Q: What is the target, and where does the binder sit?

A: It is a secondary thiamine-phosphate synthase enzyme from Eubacteriales. The binder, a nanobody, sits mainly on a loop, a strand and an acidic helix near the target's N-terminus. All structures and binding changes here come from computed models of the interface, not from measurements.

Q: Here is the target sequence: MNNAKQTFTITIPSKTGYMDLTEDVMECVRRSNIRNGIITVSSMHTTASVFTATNDPEALNGYLKYYEKVSTLAEEPLRAAICHQLAGGSVTAAICDSEISLGLSQYIIYMDFDGEREKTVEINIVGE

And here is the starting nanobody: EVQLVESGGGLVQPGGSLRLSCAASGFTFINYIMSWVRQAPGKGLEWVATISYRGSNIDYVDSVKGRFTISRDNAKKSLYLQMNSLRAEDTAVYYCAARPRFVSAFDDDYTYRGQGTLVTVSS

Folding the sequences together gives this model.
């Protein structure tokens, strides 16, 4: 049983935004030499999320608007944290034959609700 | 300052080949999805090909599939288009274009584009 760990630092240059991390995650799996196992991809912040979704900008912009609208149930300082809870903080997926097992049209999305500063995403891989 | 500088255009006979290059500077190249677009005389811009930031996803307009190959070298901050079996209808100014892999704000759709390199396919 082997393990690998990698961290990314990401800065979205606006207050809110998102980034497709799928290719970065696939590169981490390739470098790990783990053929079968489990991968987690986690936001290390309560103001940014990592989740699986389509990578269609119309859909992602819609999700962001939806999260921001629901977050207005709280006062301003807490809204980003509510968005983080709504979107989810991490992704867990299987690794099969050196590939991440994602569903059709699924991508690993990083979304930042309090951007313009550096944040950390952590990838952990366990397997053989 | 962002710069995209295309090169490699010229005059070529039908059936010939050219290789276009685009040198990028002023931004972190790995954070950008790269495309080639072209503009034939008297026509609007036509998308030709796109390559994802690590190169694992590539797409082409149907009229060039099998003849053109897009590639990138992230270490050299360069984008390429190998054009084979050229036809008269491929005559155009070819532009290198960059779009960030990040999206910042709902109405942010900025794309950088170079000055272009002319490809003429003629007997």
């Amino acid at each position: 049983m082997n393990n690998a760990k990698q961290t990314f630092t990401i800065t979205i240059p606006s207050k809110t935004g998102y980034m497709d991390l799928t290719e970065d995650v696939m590169e981490c799996v390739r470098r790990s030499n783990i053929r079968n196992g489990i991968i987690t991809v986690s936001s290390m912040h309560t103001t940014a999320s990592v989740f699986t979704a389509t990578n269609d900008p119309e859909a992602l912009n819609g999700y962001l608007k939806y999260y921001e609208k629901v977050s207005t149930l709280a006062e301003e300082p807490l809204r980003a944290a509510i968005c983080h809870q709504l979107a989810g903080g991490s992704v867990t997926a299987a690794i099969c034959d050196s590939e991440i097992s994602l569903g059709l049209s699924q991508y690993i999305i990083y979304m930042d609700f309090d951007g313009e500063r550096e944040k950390t995403v952590e990838i952990n891989i366990v397997g053989e | 300052e962002v710069q995209l500088v295309e090169s490699g255009g010229g005059l070529v006979q039908p059936g010939g080949s050219l290789r276009l290059s685009c040198a990028a500077s002023g931004f972190t190249f790995i954070n950008y999805i790269m495309s080639w677009v072209r503009q034939a005389p008297g026509k609007g811009l036509e998308w030709v090909a796109t390559i994802s930031y690590r190169g694992s996803n590539i797409d082409y307009v149907d009229s060039v599939k099998g003849r053109f190959t897009i590639s990138r070298d992230n270490a050299k901050k360069s984008l390429y288009l190998q054009m084979n079996s050229l036809r008269a209808e491929d005559t155009a100014v070819y532009y290198c274009a960059a779009r960030p892999r990040f999206v910042s704000a709902f109405d942010d759709d900025y794309t950088y584009r170079g000055q272009g390199t002319l490809v003429t396919v003629s007997s």

Numbering each chain sequentially, rather than by an antibody scheme, how do they meet?

A: In the binder's CDR2, S52, Y53, R54, S56 and N57 surround target E23, with Y53 and R54 also reaching D24. In CDR3, R101 pairs with target D24, F102 rests on P13 and M19, V103 lies along Y18, and F106 touches K65.

Q: What does F106->D do in the binder's CDR3?

A: It is computed to be about neutral, so the start remains the running best. Position 106 trades target K65 for S14, while binder S104 and A105 gain hydrogen bonds to S14 and A105 meets T16. These gains may merely offset the lost packing.

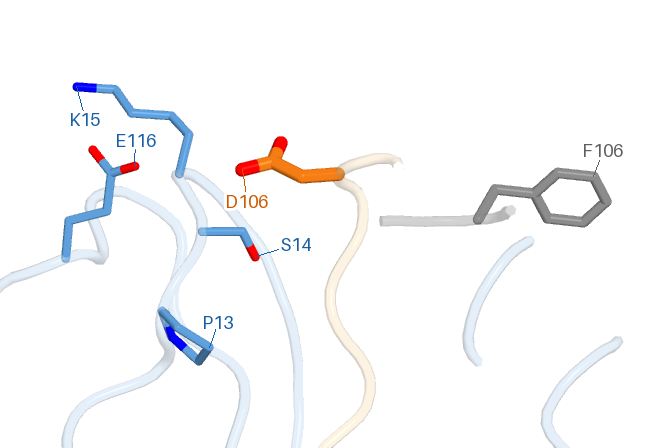
F106->D near target P13, S14, K15 and E116, with the old binder laid onto the new pose, the old side chain gray, the new one orange and target residues blue. These views use one predicted model apiece and draw its polar contacts as dashes; the discussion ignores those that don't recur across predictions.

Q: And R101->K, in the same loop?

A: It is predicted to impair binding. Arginine lies against target M19, hydrogen-bonds to the D20 backbone and forms a salt bridge with D24. The lysine variant cannot be placed reliably, but the loss suggests that charge alone cannot replace arginine's branched set of hydrogen-bond donors.

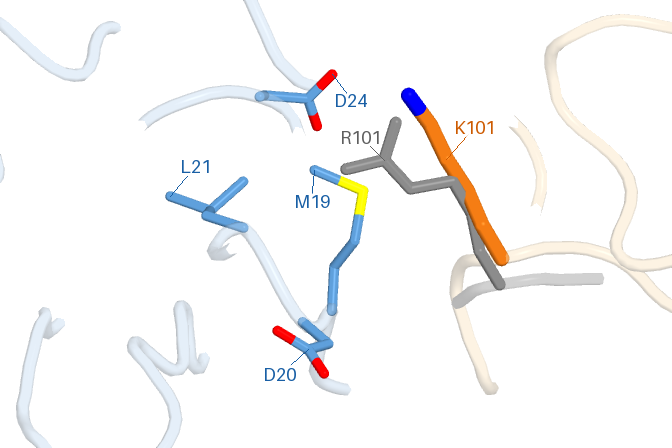
R101->K beside target M19, D20, L21 and D24.

Q: How does G55->H fare in CDR2?

A: It is a predicted loss. Glycine only grazes target E23, and the variant's pose is uncertain, so contacts do not explain it. The loop may need glycine's backbone freedom.

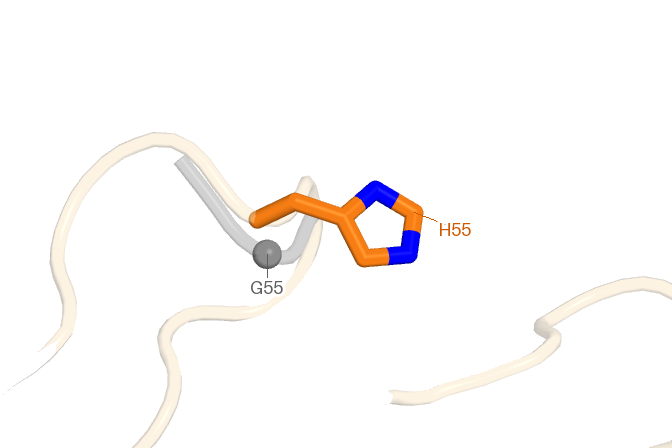
G55->H, with no target residue near enough to be drawn.

Q: What about S104->Q in CDR3?

A: Predicted binding is about the same, and the change is not kept. Serine brushes target S14, T16 and G17. Glutamine settles against S14, and binder S56 adds a backbone hydrogen bond to E23, with no evident benefit.

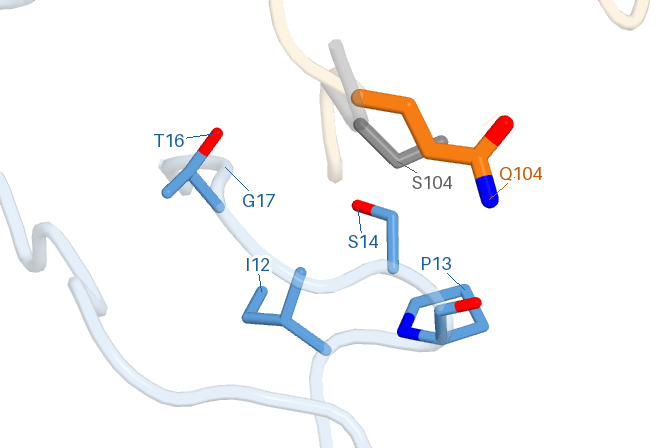
S104->Q among target I12, P13, S14, T16 and G17.

Q: What happens with R54->K in CDR2?

A: That is computed to be unfavorable. Arginine forms a salt bridge with target D24 and holds E23 through packing and a backbone hydrogen bond. Lysine gives no dependable pose; it keeps the charge but perhaps lacks the reach.

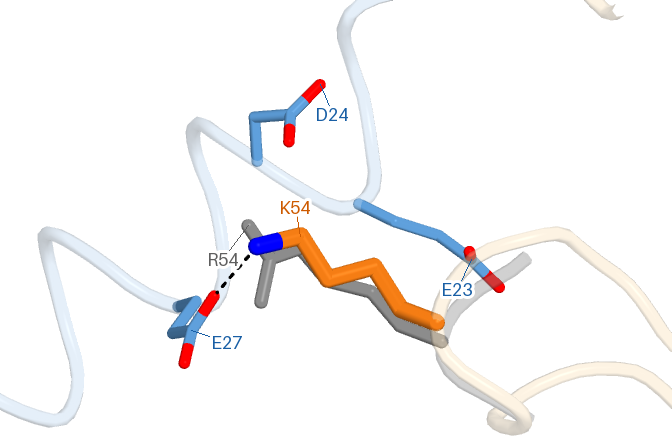
R54->K near target E23, D24 and E27.

Q: And R101->F in CDR3?

A: A large predicted loss. The variant's geometry is unresolved, but phenylalanine can offer neither the salt bridge to target D24 nor a side-chain hydrogen bond to D20. Lysine's milder loss suggests that charge supplies part of arginine's value.

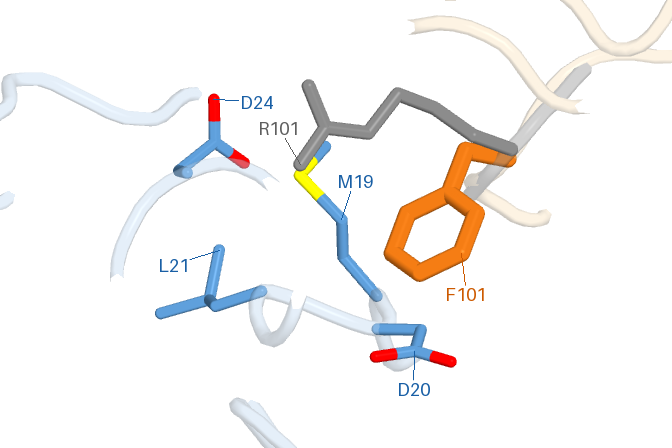
R101->F laid onto the earlier design's pose, with target M19, D20, L21 and D24.

Q: How about S52->I in CDR2?

A: The change is predicted to impair binding. Serine hydrogen-bonds to target E23. Isoleucine has no trustworthy placement, but it lacks the hydroxyl and may crowd the residues around that glutamate.

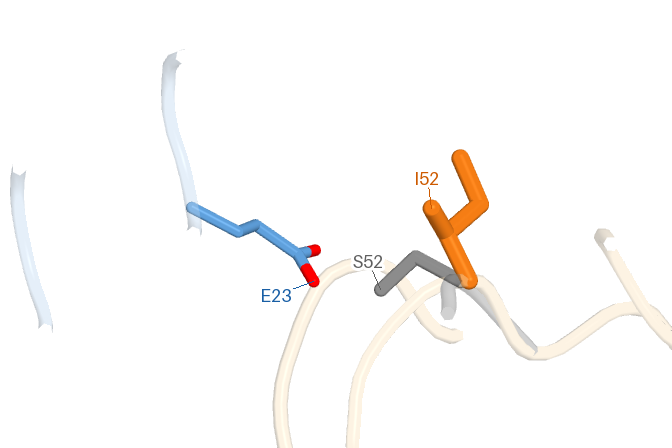
S52->I laid onto the earlier design's pose, beside target E23.

Q: What does Y53->R do next door?

A: It is computed to be unfavorable. Tyrosine lies over target E23 and D24, hydrogen-bonding to D24 and to the backbone of D20 and E23. Arginine's contacts are uncertain, but adding positive charge near these acids apparently cannot replace that fit.

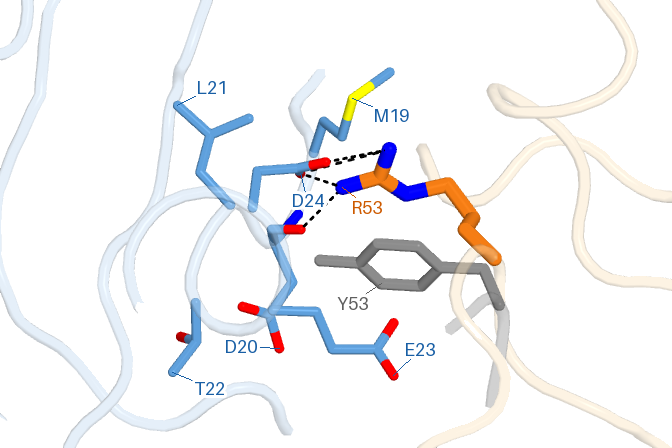
Y53->R along target residues M19 through D24.

Q: And S56->H, also in CDR2?

A: This is predicted to improve binding and becomes the running best. Serine touches only target E23, whereas histidine also reaches M26. Its ring probably helps by covering more of the helix, including that nonpolar side chain.

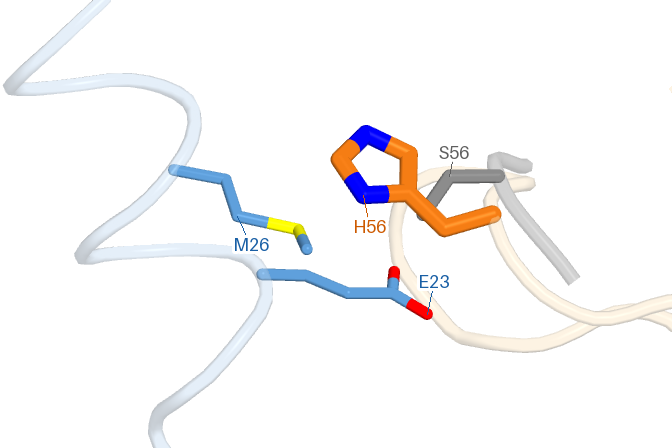
S56->H with target E23 and M26.

Q: With H56 in place, what does F102->Q do in CDR3?

A: It brings a predicted loss. Both side chains contact target P13 and M19, but a polar amide is probably a poorer partner than an aromatic ring for this hydrophobic patch.

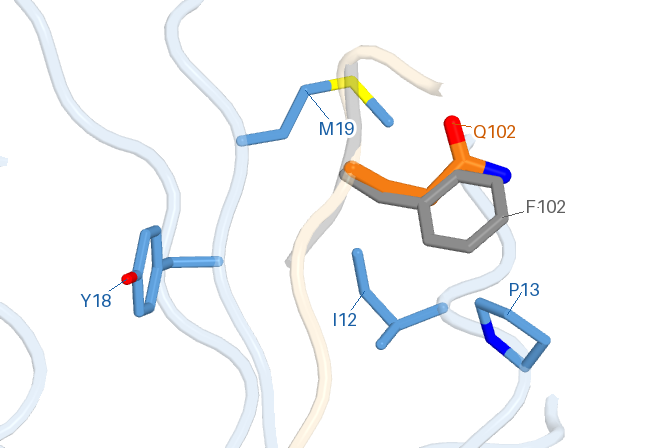
F102->Q near target I12, P13, Y18 and M19.

Q: What about F106->N in that loop?

A: It is a predicted gain and joins H56 in the running best. In the H56 design, phenylalanine only skims target S14, and so does asparagine. However, binder S104 now rests on P13, and the A105 backbone hydrogen-bonds to S14. A smaller, neutral residue may help the loop settle. Aspartate's lack of benefit could reflect its charge or the different background.

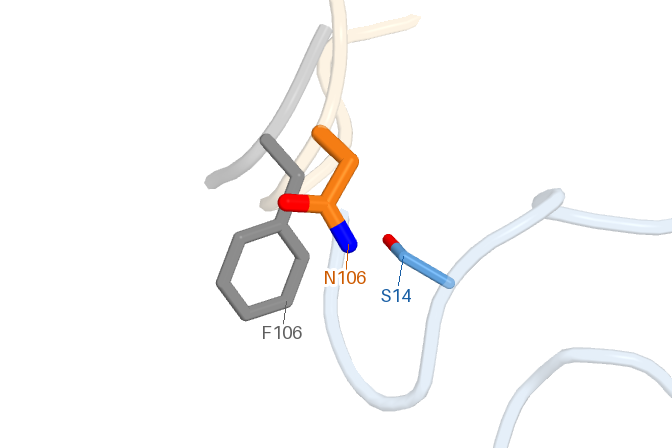
F106->N beside target S14.

Q: How does Y53->R fare in CDR2 on this background?

A: It is computed to be strongly unfavorable. Here tyrosine leans on target E23 and hydrogen-bonds to the D20 and E23 backbone, while arginine again has no reliable pose. Losses on both backgrounds suggest a need for tyrosine's ring and hydroxyl.

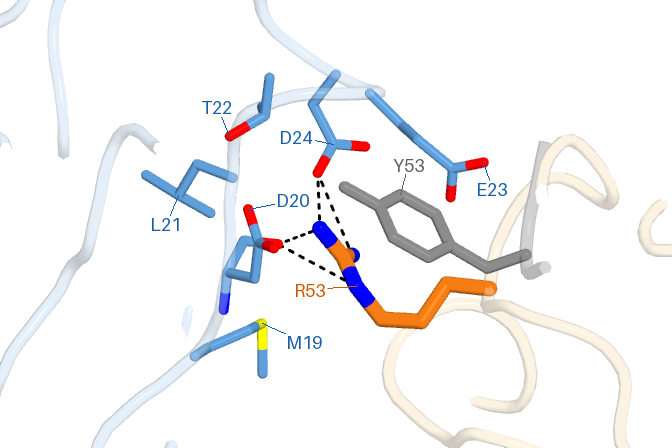
Y53->R with target M19, D20, L21, T22, E23 and D24.

Q: And R54->H beside it?

A: It is predicted to impair binding greatly. Arginine stretches across target E23, D24 and E27, keeping its backbone bond to E23 and salt bridge to D24, although the target's positive R31 is close. Histidine cannot be placed with confidence. Being shorter and mostly uncharged, it probably forfeits the salt bridge.

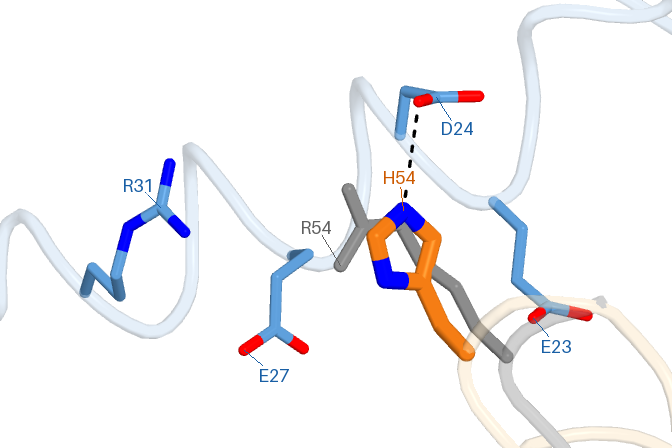
R54->H near target E23, D24, E27 and R31.

Q: What comes of S104->A in CDR3?

A: It is computed to be favorable and is carried into the running best. Both residues sit against target P13, and binder Y110 gains a hydrogen bond to the P13 backbone. A small nonpolar side chain may suit the proline ring better than serine or glutamine does.

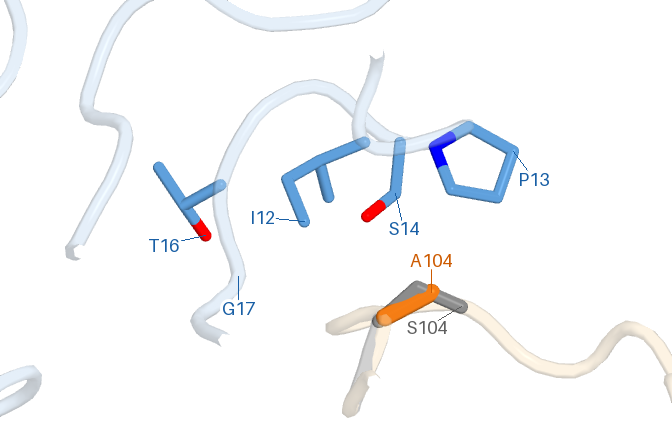
S104->A among target I12, P13, S14, T16 and G17.

Q: How about F102->V in the same loop?

A: The predicted loss is large. Valine keeps the contacts with target P13 and M19 and adds I12, while binder Y53 and H56 gain hydrogen bonds to the helix. But binder N57 loses its bond to E23, R101 its bond to D20, and A104 its contact with P13. Removing the ring seems to shift how both loops sit.

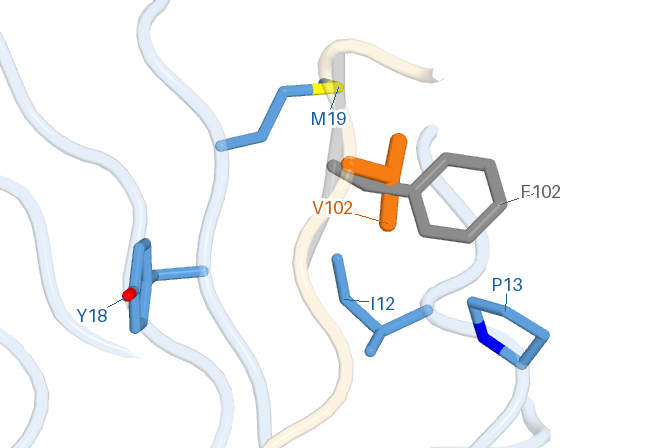
F102->V near target I12, P13, Y18 and M19.

Q: And its neighbor, V103->S?

A: That is computed to be unfavorable. Serine preserves the packing and backbone pairing with target Y18 and adds a hydrogen bond to it, while binder Y53 gains contact with D24. Yet binder A105 and Y110 lose hydrogen bonds to T16 and P13 respectively, and N106 pulls away from S14. Valine, which favors extended backbones, may hold CDR3 in shape.

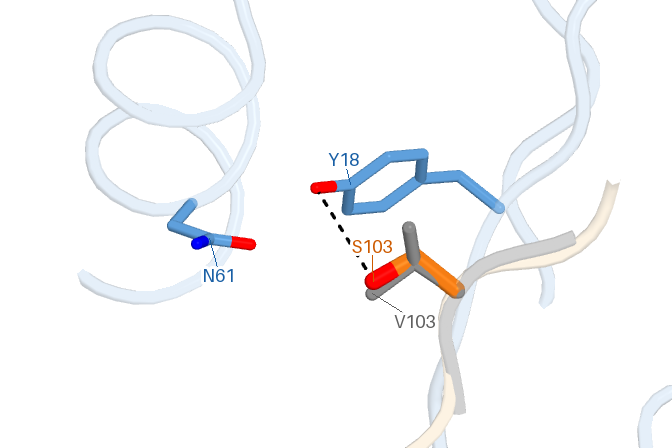
V103->S with target Y18 and N61.

Q: Which design is best overall?

A: The one combining S56->H, F106->N and S104->A. It shows a large predicted gain over the start, with moderate confidence in its modelled interface.

Its sequence is: EVQLVESGGGLVQPGGSLRLSCAASGFTFINYIMSWVRQAPGKGLEWVATISYRGHNIDYVDSVKGRFTISRDNAKKSLYLQMNSLRAEDTAVYYCAARPRFVAANDDDYTYRGQGTLVTVSS

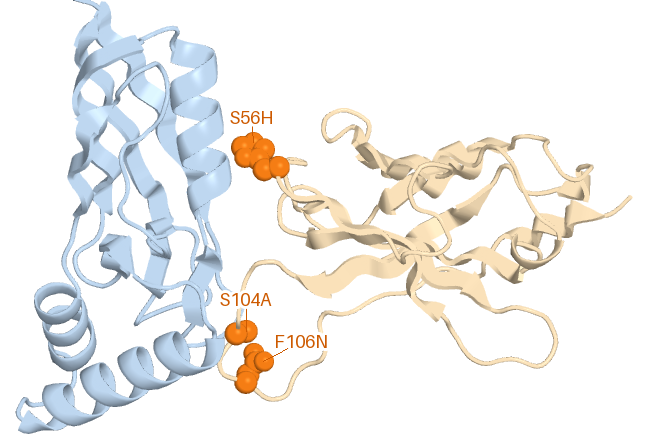
The whole final complex, with the target pale blue, the binder pale orange and the side chains that differ from the start as orange spheres.

Q: What does this target want from a binder?

A: At the acidic helix, the predictions favor precise hydrogen bonding: binder S52, Y53 and N57 around target E23, and arginines at 54 and 101 paired with D24. Histidine at 56 extends the contact to target M26, while 55 does better as glycine.

Along the strand and loop, they favor the binder's aromatic F102 on target P13 and M19, V103 against Y18, a small nonpolar residue at 104 and asparagine at 106. They disfavor replacing either arginine, even with lysine, swapping Y53 for a positive charge, adding bulk at 52 or 55, and making 102 or 103 smaller or more polar.